# Design review of a minibinder for a bacterial CinA family protein

The target was a bacterial CinA family protein. Its site comprised a strand available for backbone pairing, flanked by helices and loops.

Target sequence: MLRRGWTVSVAESCTGGLIGKLLTDEPGSSAYFRGGVVAYSNDVKHRVLGVPDSLLEAHGAVSEPVAHAMAAGVRRLMGADVGLSVTGIAGPGGATSSKPVGTVCIAAAHPGGAVARTHLFEGTRGEIRGASAQVVLDLLGEILDPD

Starting binder, 71 residues: DEEEEERFFEKIAAFQEELRALLSAGKVRDAQRLMKAFIEENIELQKKYGVGFFFKDPEDDGLYGLDALQQ

Predicted complex (target, then binder):
Amino acid sequence: MLRRGWTVSVAESCTGGLIGKLLTDEPGSSAYFRGGVVAYSNDVKHRVLGVPDSLLEAHGAVSEPVAHAMAAGVRRLMGADVGLSVTGIAGPGGATSSKPVGTVCIAAAHPGGAVARTHLFEGTRGEIRGASAQVVLDLLGEILDPD
Amino acid sequence: DEEEEERFFEKIAAFQEELRALLSAGKVRDAQRLMKAFIEENIELQKKYGVGFFFKDPEDDGLYGLDALQQ
Repeated sequence: MLRRGWTVSVAESCTGGLIGKLLTDEPGSSAYFRGGVVAYSNDVKHRVLGVPDSLLEAHGAVSEPVAHAMAAGVRRLMGADVGLSVTGIAGPGGATSSKPVGTVCIAAAHPGGAVARTHLFEGTRGEIRGASAQVVLDLLGEILDPD
Repeated sequence: DEEEEERFFEKIAAFQEELRALLSAGKVRDAQRLMKAFIEENIELQKKYGVGFFFKDPEDDGLYGLDALQQ
């Protein structure tokens, strides 16, 4: 878990802290978990995580560029080696013509670079939130054990 | 209102600056204490404006800060 002694932080929107909870379920997790931010609004994403207004205007909050900026922002704030992010439409509302309920973008920023991904999940709000958290944890696993 | 919201985000900005300074100085426990105090002092405003800070407190068993955000 603490491979290479890296620390982790997370910026969450649609998951509301679920990723932070899962990251910290194990004893001793305070050694690697630096902290997290829940950011429900664009104003919070901008003012707290440093997401440029131009990205929010051009792509919307649920987008890979915004997810990347959220991950970079929380990484800087918490002084962590890895910043993780999730922004998505868990429902029941919030869909647009191009982004249905279940559209979720995740990102990681780390010393080796950055990655962002888009998923489309089906199910209830709870199922979408759970699936979102799992893919962020899977992404972290890839980064910590690239071998 | 707009004045309350602006004052709260100014308070957040000051908190973030101090947090980053403590962490860059290697003062992780001081940073954790600062974050705990900020969360405790601003529970209602965090709920109202949709922002939540959270961390794992090594002295408490569990994730501190998420209860205010319906985790």

Binder strand 1 paired with the target from G36 to Y40, while binder helix 1 lay across target V44, V48, L77 and M78. No binding measurements entered this review; every structure and outcome was predicted. Each candidate was made from the template, the best design at that point. Residues below belong to the binder unless marked as the target's.

## Helix 1 and the paired strand

Relative to the starting template, L23F/K56S strengthened the predicted association. F23 kept the contact with target M78 and also reached target R34. The short S56 gave up target T24 but retained the hydrogen bond to target S29, added one to the backbone of target S30, and touched target F33, which L63 no longer did. Either substitution could have supplied the gain, and both entered the template.

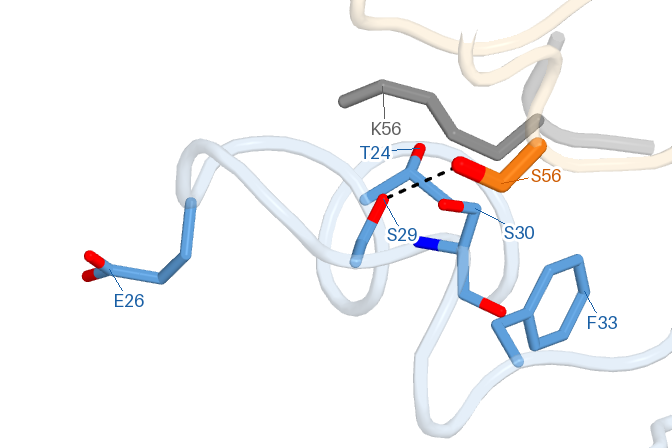
K56S beside target T24, S29, S30 and F33, with the old side chain gray, the new one orange and target residues blue. The close-ups each come from a single predicted structure, whose polar contacts are dashed; the text follows the consensus of the predictions, so the two can differ.

F9I/G50D/F54H was expected to weaken binding greatly. F54 had nestled among target V10, G20, F33 and G36 to V38; the smaller, more polar histidine lost target V10, G20 and V38 despite gaining a hydrogen bond. I9 lost target V44 and V48, while D50 added packing against target Y40. Reduced hydrophobic burial was the likely cost, and the template stood.

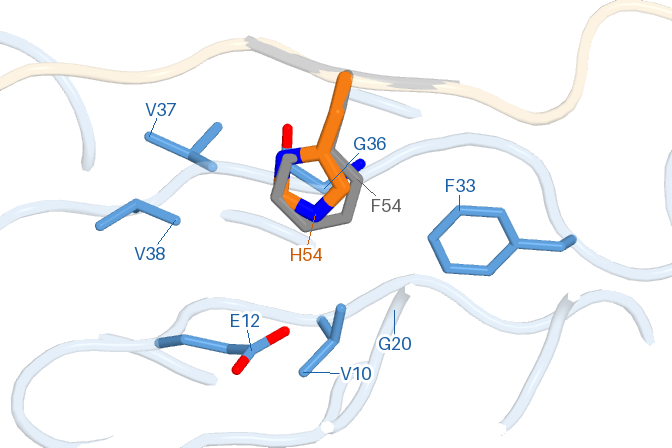
F54H among target V10, G20, F33 and G36 to V38.

The candidate containing R20F/F23Y was predicted to bind more loosely and was dropped. R20 had lain along target R76 and L77, whereas the rigid F20 ring only grazed target R76. Y23 preserved its packing and added a hydrogen bond to the backbone of target R34, which did not rescue the pair.

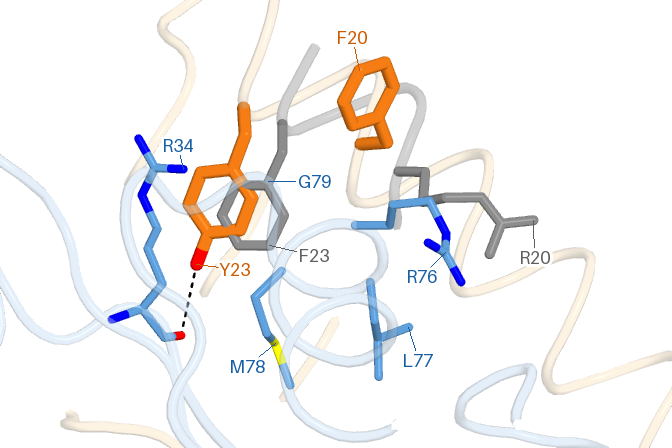
R20F/F23Y near target R34, R76, L77 and M78.

The computed effect of R20I/F53Y/D60A on binding was positive. I20 gave up target R76 but offered target L77 a fully aliphatic partner. Y53 covered target V37 and V48 as phenylalanine had, and position 60 had no lasting contact before or after. The contacts did not single out a cause. All three substitutions joined the template.

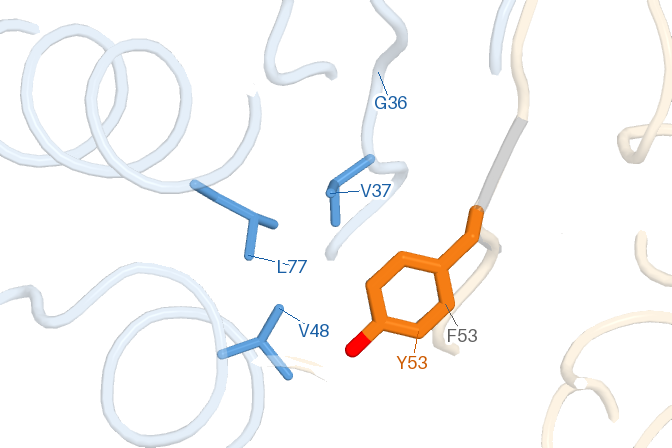
F53Y beside target G36, V37, V48 and L77.

M35Q/G52A/L66R made predicted binding about the same, so the template stayed. A52 kept the backbone pairing with target V38 and added packing there. Q35 only brushed target M78, where methionine had packed, R66 left target G17, and I12 and Y53 lost target V48. These changes were either minor or offset one another.

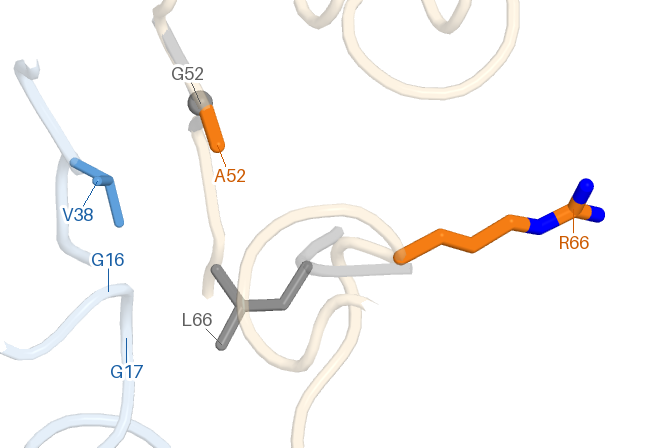
G52A/L66R with target G16, G17 and V38.

V51L/F54L was assessed as probably a worse binder in the model and was set aside. L51 reached target V48 as well as V44, but L54 lost target V10, G20, F33 and V37. Its backbone hydrogen bond survived, suggesting that strand pairing and hydrophobicity alone could not replace the phenyl ring's reach.

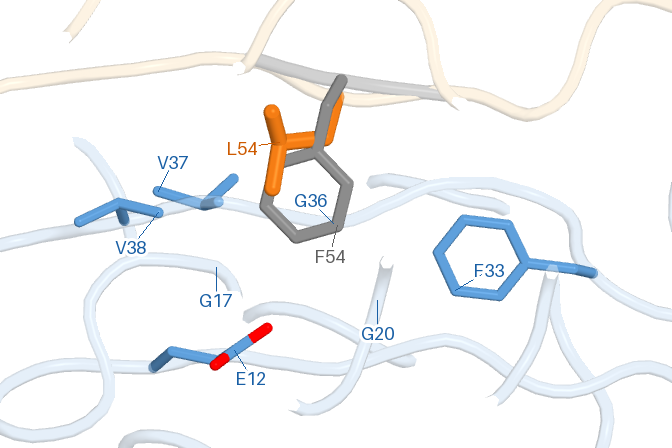
F54L among target G20, F33 and G36 to V38.

Relative to the template, E6Y/Q16Y sharply weakened the predicted association and was not kept. Y6 forfeited the salt bridge to target R47. Y16 still met target L77 and found a hydrogen bond to target R76, but lost both packing and a backbone-directed hydrogen bond at target V48. The bulky rings apparently replaced these well-matched polar groups poorly.

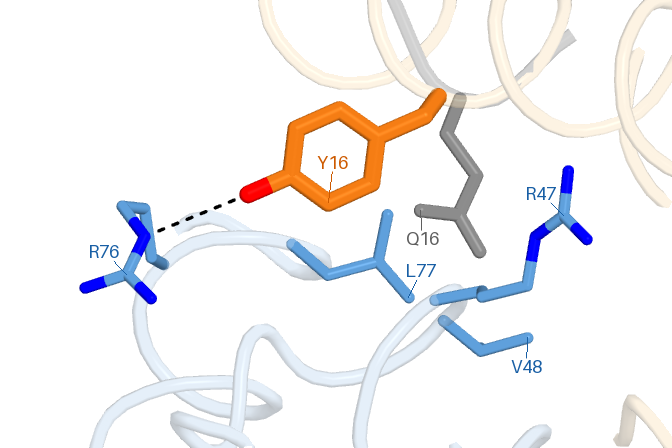
Q16Y near target R47, V48, R76 and L77.

Y53V/F55Y/L66D was expected to weaken binding severely, leaving the template in place. V53 now paired with target V38, and Y55 paired with target G36 and occupied much of F54's pocket. This suggested that the strand had slipped by two residues. S56 also lost its hydrogen bond to target S29, and D66 lost target G17.

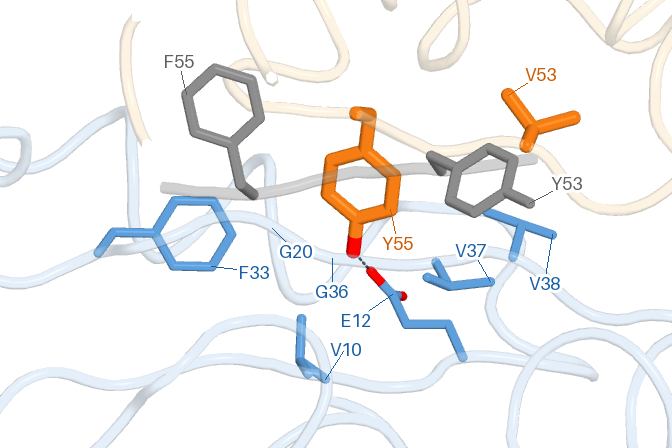
Y53V/F55Y near target E12, F33, G36 and V38, with the old binder laid onto the new pose.

## The flanking contacts and the central pocket

The sequence containing I20L/F23Y/L63N bound more loosely in the model and was discarded. L20 traded target L77 for R76, while Y23 packed as before. N63 kept target T24 but lost G20 and K21, which L66 picked up. Poorer nonpolar fit at position 20 or 63 was plausible, although tyrosine 23 could also have contributed.

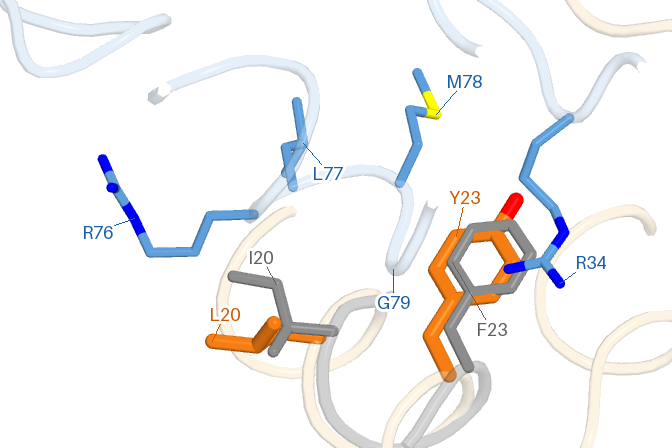
I20L/F23Y beside target R34, R76, L77 and M78.

The predicted effect of F23S/L66Q was roughly neutral, and the template was retained. S23 still touched target M78 and hydrogen-bonded to the backbone of target L77. V28 took over the contact with target R34, perhaps compensating for the missing ring. Q66 lost target G17 without an evident penalty.

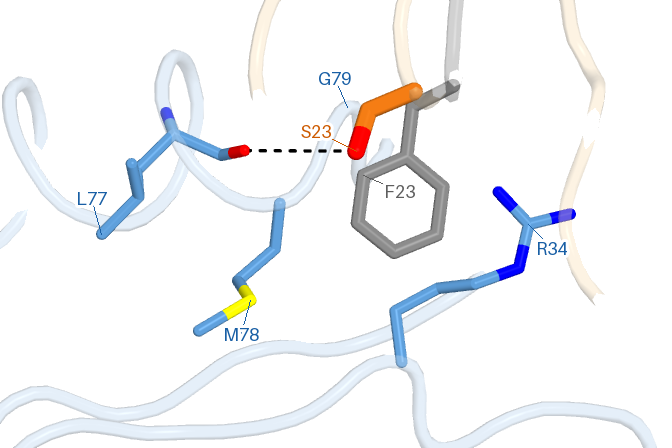
F23S near target R34, L77 and M78.

Y49F/F54E/S56D made computed binding far weaker and was rejected. The binder shifted on the target, none of the substituted residues held a steady contact, and P58 lost target S30. Y49 had only skimmed target V44, so the cost of placing a carboxylate in F54's nonpolar pocket was a likelier cause, though S56D could not be excluded.

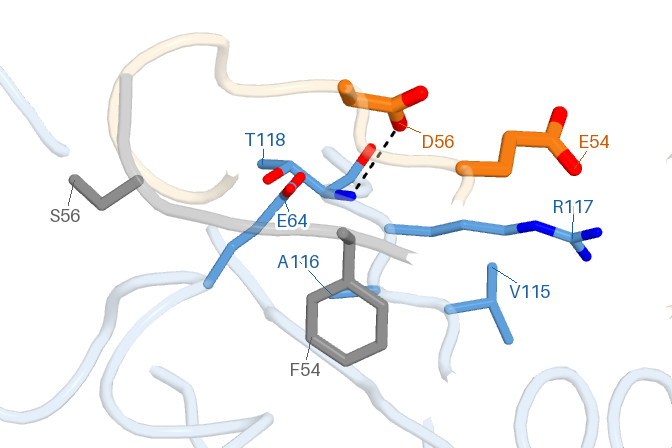
F54E/S56D with target E64 and V115 to T118, the old binder laid onto the new pose.

F9R/P58E/L63I was modelled as probably a much worse binder and went no further. The template had placed F9 against target V44 and R47, P58 against target S30, and L63 against target G20, K21 and T24. The candidate had no reliable pose, so repulsion between R9 and target R47 remained conjecture.

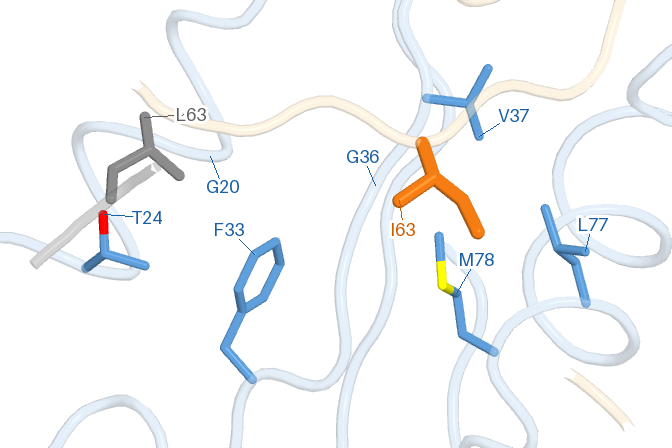
L63I with target G20, T24 and F33, the variant laid onto the earlier design's pose.

## The rim of the interface

Relative to the template, I20V/L66I did not appreciably alter the predicted association and was not adopted. Valine, branched like isoleucine, still reached target L77. I66 lost target G17 and I12 lost target V48, again suggesting that both contacts were dispensable.

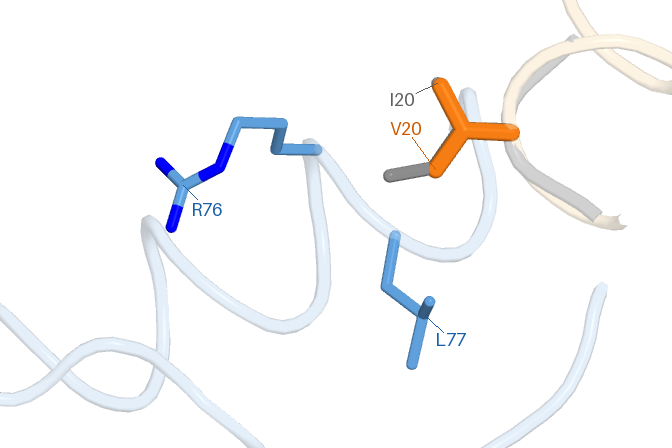
I20V beside target R76 and L77.

F23L/G52F/Q70R was expected to leave binding about unchanged, and the template held. L23 kept target M78 but lost R34. F52 preserved the strand pairing and laid its ring against target V38 and Y40, showing room for a large side chain. Position 70 stayed out of steady contact.

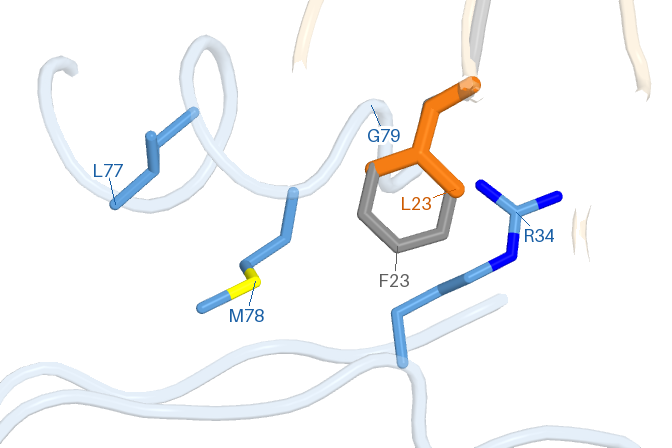
F23L near target R34, L77 and M78.

The candidate containing F23K/F55Y was predicted to bind less tightly and was passed over. K23 kept target M78 but exchanged packing on target R34 for a hydrogen bond to its backbone. Position 55 remained marginal, and S56 lost packing on target S29. A positive charge beside the target's arginine may have been unfavorable.

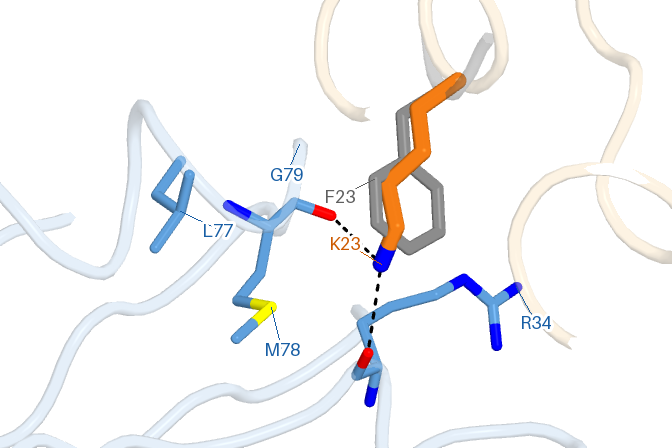
F23K beside target R34, L77 and M78.

The computed effect of I20R/F23L/A37S was about neutral, so nothing was carried forward. R20 still met target L77, L23 retained only target M78, and position 37 made no steady contact. Restoring two starting residues so cheaply hinted that the earlier gains owed more to the accompanying substitutions.

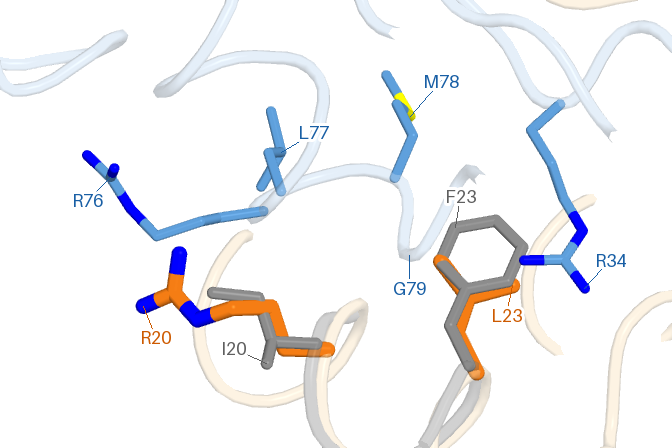
I20R/F23L with target R34, R76, L77 and M78.

## Helix 2 and the ends of the paired strand

V28Y/S56H made little difference to predicted binding and did not replace the template. Y28 rested against target R34, which valine had scarcely reached. H56 touched target T24 and S30 without serine's hydrogen bonds, while P58 lost target S30 and L63 lost target K21. The new packing may have balanced those losses.

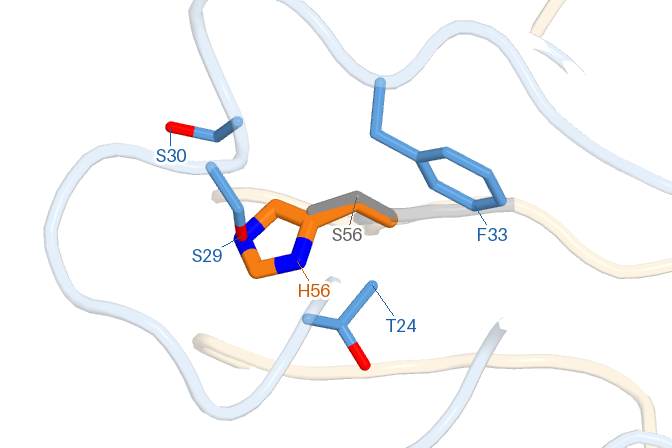
S56H among target T24, S29, S30 and F33.

M35T/V51A/L66F was predicted to be a far worse binder and was not retained. T35 lost target M78, and A51 still touched target V44, though with less side chain to bury. F66 added target K21, and Q70 gained a hydrogen bond to the backbone of target G16. The contacts did not readily explain so large a decline.

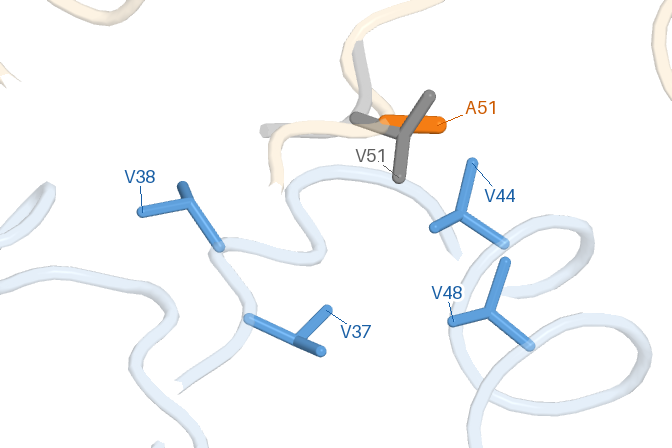
V51A near target V37, V38, V44 and V48.

## The interface as a whole

The best design was the template carrying R20I/L23F/F53Y/K56S/D60A. It had a confidently modelled interface and was predicted to bind better than the start.

Final sequence: DEEEEERFFEKIAAFQEELIALFSAGKVRDAQRLMKAFIEENIELQKKYGVGYFFSDPEADGLYGLDALQQ

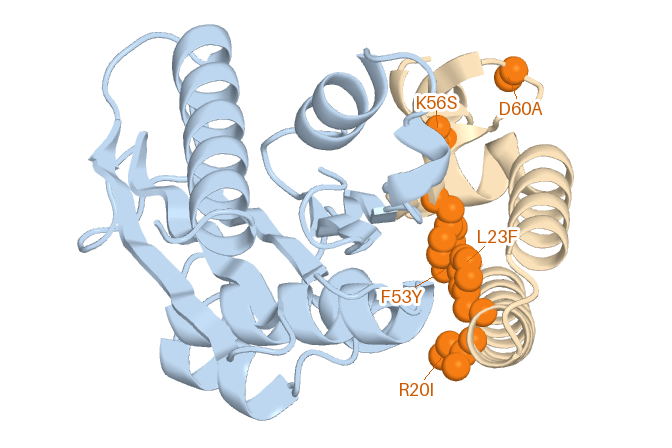
The final complex, with the target pale blue, the binder pale orange and side chains that differ from the start as orange spheres.

The predictions favored a strand held in register, with binder positions 50, 52 and 54 paired to target Y40, V38 and G36, and phenylalanine at 54 filling the nonpolar pocket. Around it they favored hydrophobic F9, V51 and L63, an aromatic at 53, an acid at 6 facing target R47, and glutamine at 16 reaching the backbone of target V48. Serine suited position 56, although histidine was tolerated alongside V28Y. Because substitutions always came in groups, each preference remained an inference.

There was more freedom at position 20 (isoleucine, valine or arginine against target L77), at 23 (phenylalanine, leucine or serine against target M78) and at 52, and the contact made by L66 appeared optional. The predictions disfavored candidates that replaced F54 with histidine, leucine or glutamate, shifted the strand register, put tyrosines at 6 and 16, moved residue 20 off target L77, or carried tyrosine or lysine at 23. An added hydrogen bond was no assurance of stronger predicted binding when close nonpolar packing was lost.